# Redesigning a minibinder against a Halomonas DUF4142 protein

The target was a DUF4142 domain-containing protein from Halomonas, or possibly one domain of it.

Target sequence: MSLVAGAALASYDREAVQATLRALHQHQAELSALAEERLERDAVVELANTLERDHAVLDAWLVETDVDTPAADSHPPLGDRDAYVALQEREGDAFETAYLAYQENLLRAAIDYLERQRPEAVEELTEFDNHLRVTRESLRKNLALVESLR

Starting minibinder: MNEETRKALDQIALELVKLYAKRLENGTLKDKSIDFLKQLKKFYGDDNEELIEIADEILEKVKK

Structure prediction before any mutation:
């Protein structure tokens, strides 16, 4: 029982995390394009714009402060593929309801993912750790806004 | 709390645009950074004249 399995869980794979976040931010841009076509209520349009804006700056910051790592090849990253396919089929009020539910689930999955990436080691926080912290905080803000509109 | 995160993102956007200006001076600005710059101007420029002025100067110089 003295295997170092716990130590492996205390470290994260920086490139894998970066690739996953790149895919998440690009997926949010994809969702925003769909939402722009179909959302009608101004408050939800403002939400979609806020998500696109936040994820655009986070993606740019990620790329400009580290090695240019391509986005992960999963679509949707961290999201429910069947739910995303279903979302694309909806319009009007049904789209809005599905969009908000999809965003809530996606944002919760992303937050849970980043919580699992926290280092357990006592070493000083790196610049990438700070990026992850700001990203987590931004995702929590995004989630709270989604919840306020459901 | 939501306001603090928003202010952090606003500041990050401005710092990125300043970084892009420095990279343009050094000859190291990448094409993908131009795409990010256009997004930052679109989303963060309305509330930040300094950001707009720097972004426009960069875009003008790369266009020539």

All structures and outcomes here were computed, not measured, with effects on binding judged from predicted complexes.

## Round 1: Y20K

For binding to the target, Y20K was predicted to be harmful. Tyr20, in the binder's first helix, had rested against target Glu64. Lysine formed a salt bridge with that glutamate, but binder Ser33 lost its hydrogen bond to it. The new charge pair may not have made up for the missing aromatic ring.

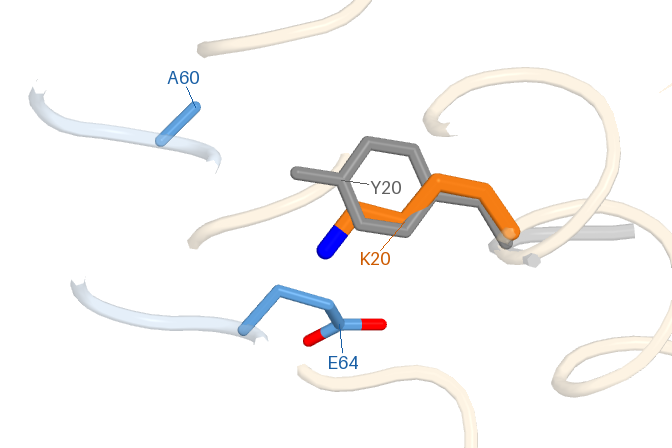
Y20K beside target Ala60 and Glu64, with the old side chain gray, the new one orange and target residues blue. Here and below, any dashes link polar atoms that lie close in one sampled model; some don't hold up in repeat predictions, and the text doesn't count them.

## Round 2: L9F

What L9F did to predicted binding was weaken it sharply. Leu9, also in the first helix, had nestled against target Asp54, Val57 and Leu58. With phenylalanine, the binder could not be placed reliably. The ring is still hydrophobic, so its size or shape was the likelier problem.

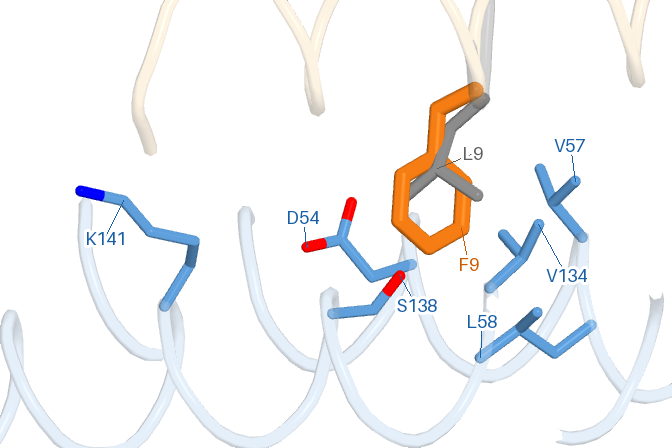
L9F among target Asp54, Val57 and Leu58.

## Round 3: A13K

With A13K in place, the binder was predicted to fall far short of the best design so far, still the starting sequence. Ala13 in the first helix had only grazed target Val57, and the lysine variant had no dependable pose. A long, charged side chain probably fitted poorly beside that hydrophobic residue.

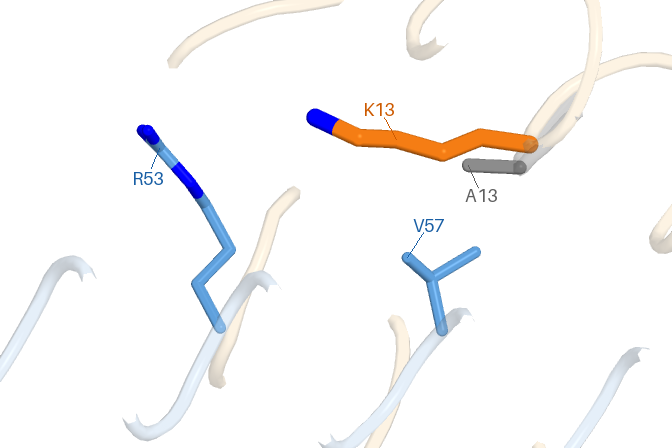
A13K laid onto the earlier pose, near target Arg53 and Val57.

## Round 4: Y44W

It would seem that Y44W left predicted affinity much lower. Tyr44, in the binder's second helix, had touched target Arg53 and Val57 and hydrogen-bonded to the Arg53 backbone. Tryptophan left the binding mode uncertain, perhaps because it is bulkier and lacks tyrosine's hydroxyl.

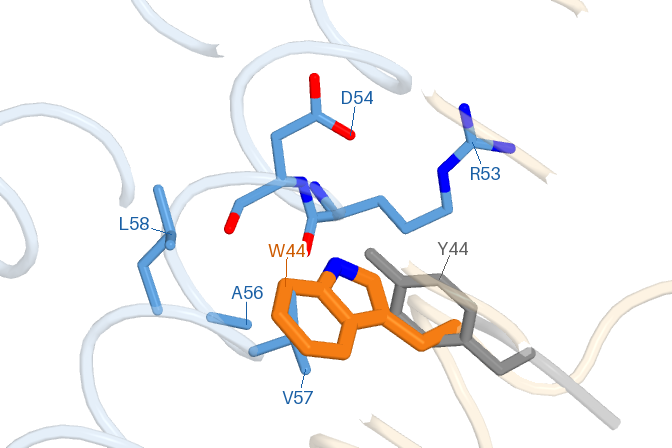
Y44W laid onto the earlier pose, near target Arg53 and Val57.

## Round 5: F36M

For predicted binding, F36M was inconsequential, and it was not kept. Phe36 in the second helix had lain against target Asp59, Ala60 and Val63, and methionine reached the same residues. This patch apparently accepted a sizeable hydrophobic side chain, aromatic or not.

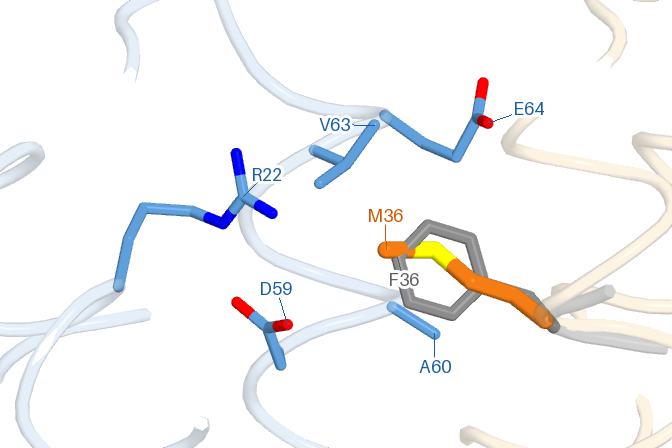
F36M against target Asp59, Ala60 and Val63.

## Round 6: R6D

What R6D did to modelled binding was strengthen it. Arg6 in the first helix had pressed against target Arg53, bringing positive charges together. Aspartate ended that encounter, though it sat near another like charge, target Glu137.

The pose shifted. Binder Ala8 met target Glu137 and Ser138, and binder Leu9 traded target Asp54 for Trp61, while binder Thr5 and Ile12 lost touch with target Lys141 and Val57, respectively. Relief of the arginine repulsion plausibly drove the gain, and R6D was carried forward.

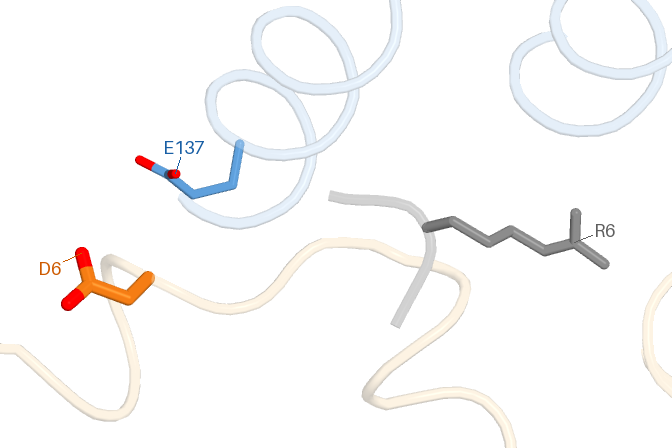
R6D near target Glu137, with the old binder laid onto the new pose.

## Round 7: L9Y/S33T

With L9Y/S33T in place, the binder was predicted to underperform the best design so far by a wide margin. Binder Leu9 had contacted target Val57, Leu58, Trp61 and Val134, with a backbone hydrogen bond to Ser138. Ser33, in the binder's second helix, had hydrogen-bonded to target Glu64. No reliable complex emerged. Another ring at position 9 echoed round 2, but threonine's share of the loss could not be separated.

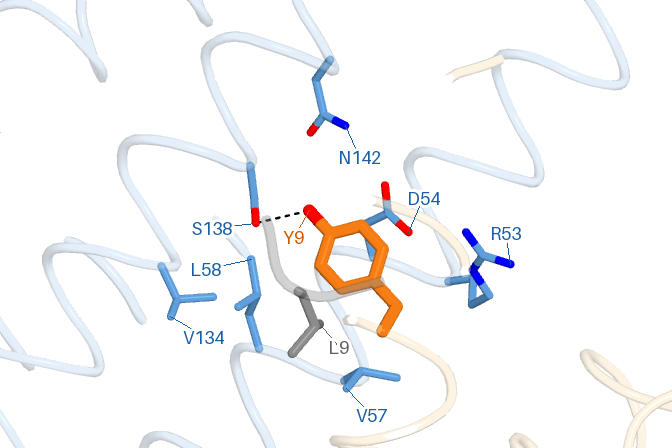
L9Y among target Val57, Leu58, Val134 and Ser138.

## Round 8: S33L

S33L seemed to leave predicted affinity about where it was. Leucine could not make serine's hydrogen bond to target Glu64 and instead leaned on target Trp61, in a different pose. A hydrophobic contact may have compensated for the polar one. Ser33 stayed.

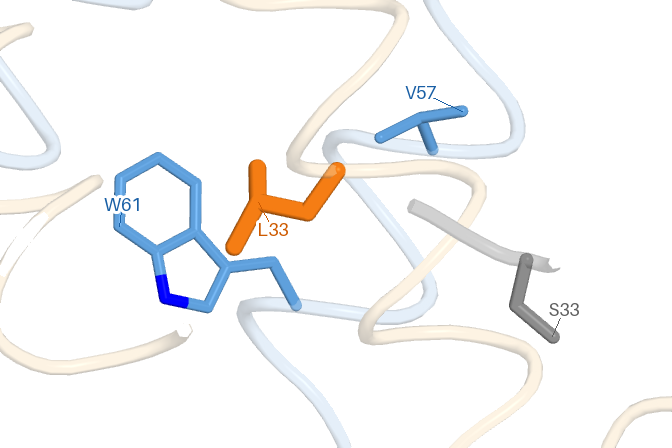
S33L near target Val57 and Trp61, with the old binder laid onto the new pose.

## Round 9: D6V

For binding to the target, D6V was computed to make little difference. Valine removed the like-charge pairing with target Glu137 and touched both Arg133 and Glu137, while binder Leu9 lost target Val134. That a neutral residue did about as well suggests round 6 owed more to losing arginine than to gaining a negative charge. Asp6 was retained.

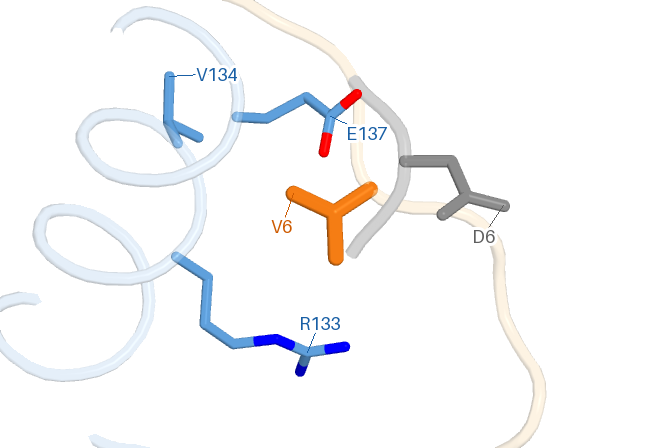
D6V beside target Arg133, Val134 and Glu137.

## Round 10: K7A/R23Y

What K7A/R23Y did to predicted binding was weaken it severely, leaving no trustworthy pose. In the binder's first helix, Lys7 had only brushed target Val134 and Glu137, whereas Arg23 had formed salt bridges with target Glu64 and Glu127. Tyrosine cannot replace those charge pairs, making it the likelier cause, though neither substitution was tried alone.

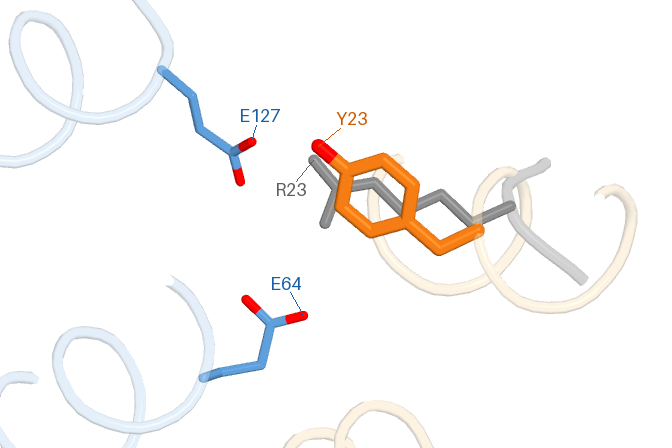
R23Y laid onto the earlier pose, near target Glu64 and Glu127.

## Round 11: A8E/L24V

With A8E/L24V in place, the binder was predicted to outperform the best design so far. Both positions lay in the first helix. Ala8 had touched target Glu137, Ser138 and Lys141; glutamate formed a salt bridge with target Arg133, despite lying near Glu137. Position 24 made no steady target contact before or after.

The pose shifted again. Binder Asn2 reached target Lys141 and binder Thr5 met target Ser138. Binder Asp6 exchanged one acidic target neighbor, Glu137, for another, Asp54, and binder Leu9 left target Trp61 and Val134. The salt bridge was a plausible source of the gain, but Val24 could have acted through the binder's fold. Both were carried forward.

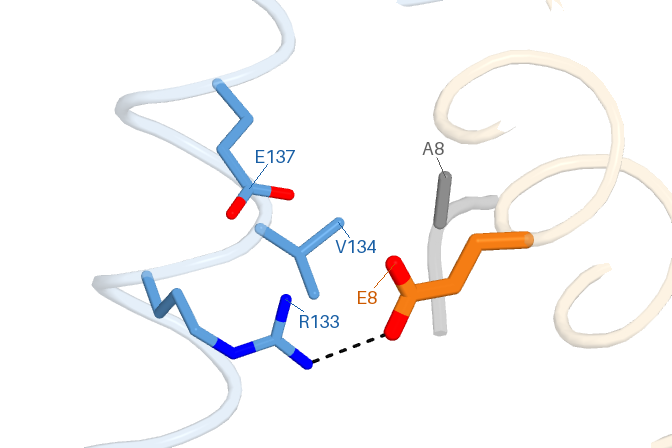
A8E near target Arg133 and Glu137, with the old binder laid onto the new pose.

## Round 12: L19A/K42P

It would seem that L19A/K42P left predicted affinity far lower, with the binder's placement unresolved. Leu19 in the first helix had rested on target Glu64, and Lys42 in the second had skimmed target Glu52. Alanine shortens the side chain and proline tends to break helices, so either could have done the damage.

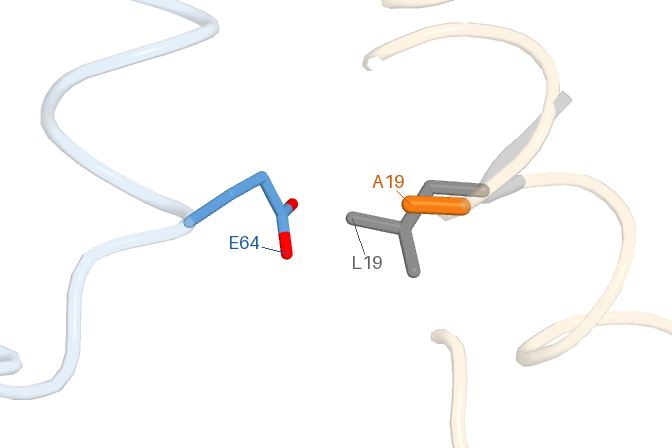
L19A laid onto the earlier pose, near target Glu64.

## Round 13: L19K

For predicted binding, L19K was beneficial, and it was carried forward. Lysine lay against target Glu64 as leucine had, without forming a salt bridge. Its long chain may have preserved the contact while bringing a favorable charge near the acid.

Elsewhere, binder Thr5, Ala13 and Phe36 picked up target Glu137, Val57 and Ala56, respectively. Binder Leu9 lost target Val57, Phe36 lost target Asp59, and Ser33 gave up its hydrogen bond to Glu64, which thus appeared dispensable.

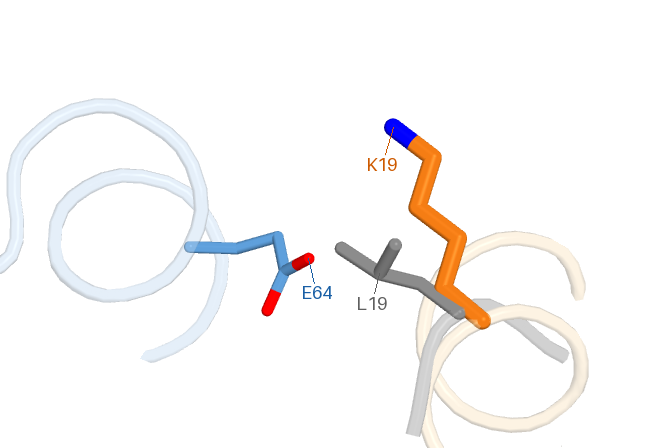
L19K beside target Glu64.

## Round 14: L9A/Q39T

What L9A/Q39T did to modelled binding was weaken it greatly, and no convincing pose remained. Binder Leu9 had sat against target Asp54 and Leu58, while Gln39 in the second helix had made only glancing contact with target Glu52 and Ala56. Alanine may have left a gap, though threonine, a poorer helix former than glutamine, could also have contributed.

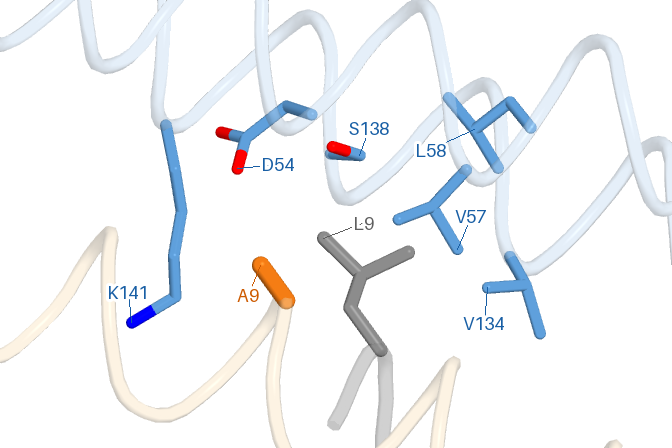
L9A among target Asp54, Val57 and Leu58.

## Round 15: L9F/F43L

With L9F/F43L in place, the binder was predicted to trail the best design so far badly. Phe9 kept leucine's contacts with target Asp54 and Leu58 and added Val57. In the second helix, Leu43 kept phenylalanine's contacts with target Glu52 and Arg53 but lost Ala56.

Binder Lys32 gained a salt bridge with target Asp68, binder Thr5 lost target Glu137 and Ser138, and binder Asp6 moved away from target Asp54. The ring at position 9 may have pried the helix's start away, which would fit round 2, but F43L's role remained unknown.

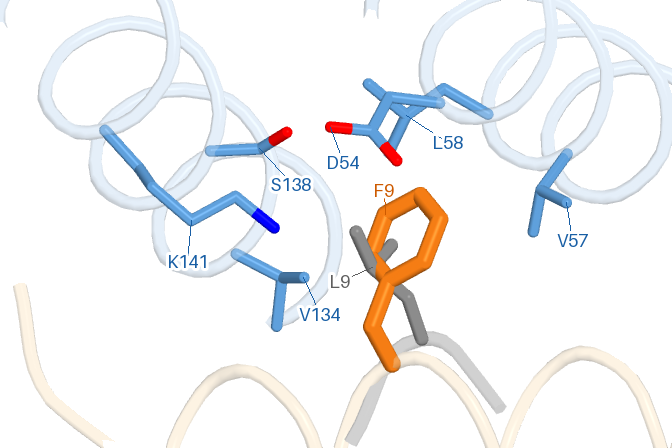
L9F near target Asp54, Val57, Leu58 and Ser138.

## Round 16: N2F

N2F appeared to leave predicted affinity essentially unchanged, and it was not kept. Asn2, in the binder's opening loop, had only lightly touched target Lys141, whereas phenylalanine lay across target Arg140, Lys141 and Ala144. Binder Leu9 regained target Val57, Ala13 lost it, and Phe36 slid from target Ala56 and Val57 to Asp59 and Val63. These exchanges may have offset the added contact.

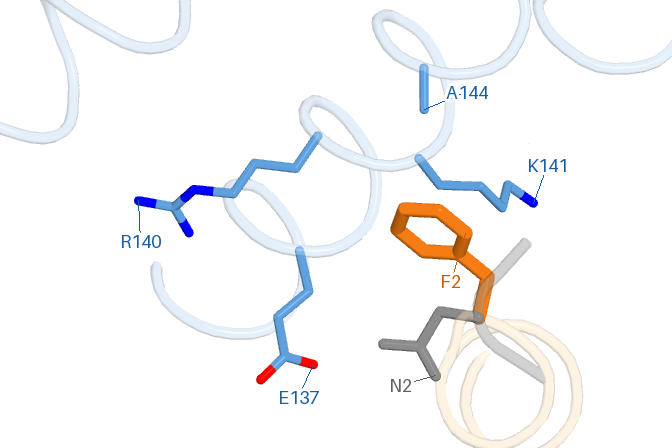
N2F against target Arg140, Lys141 and Ala144.

## The final design

The best design came from round 13 and carried R6D/A8E/L19K/L24V. It was predicted to bind far better than the start, with a confidently modelled interface.

Final sequence: MNEETDKELDQIALELVKKYAKRVENGTLKDKSIDFLKQLKKFYGDDNEELIEIADEILEKVKK

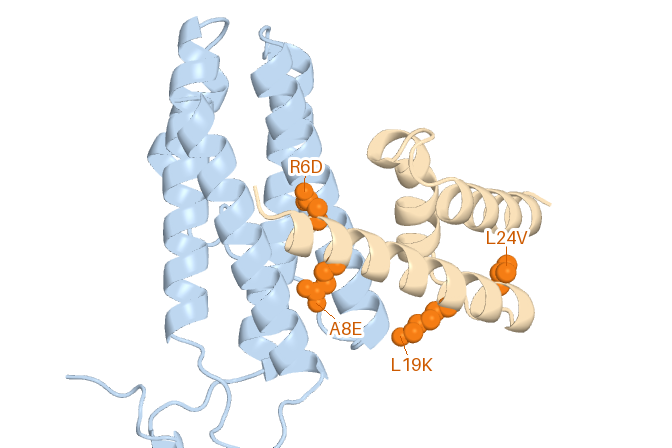
The final complex, with the target pale blue, the binder pale orange and side chains that differ from the start as orange spheres.

## What this target wants from a binder

The predictions favored hydrophobic coverage of the target helix bearing Val57, Leu58, Ala60 and Trp61, supplied by binder Leu9, Ile12, Ala13, Leu16 and Phe36. Position 9 did best as leucine: every variant that replaced it fared far worse, though only phenylalanine was tried alone. Position 13 preferred alanine to lysine, while position 36 accepted methionine. Binder Phe43 and Tyr44 covered target Arg53, and tyrosine was strongly favored over tryptophan at 44.

Around that core, the predictions favored suitably placed charges. Binder Asp6 ended up paired with target Lys141, although valine had served about as well earlier. Binder Glu8 paired with target Arg133, binder Lys19 and Arg23 flanked target Glu64, and binder Lys42 bridged to target Glu36 and Glu52.

The models argued against arginine at position 6, a ring at 9, and lysine at 13 or 20. An added salt bridge or a broader contact did not by itself improve predicted binding.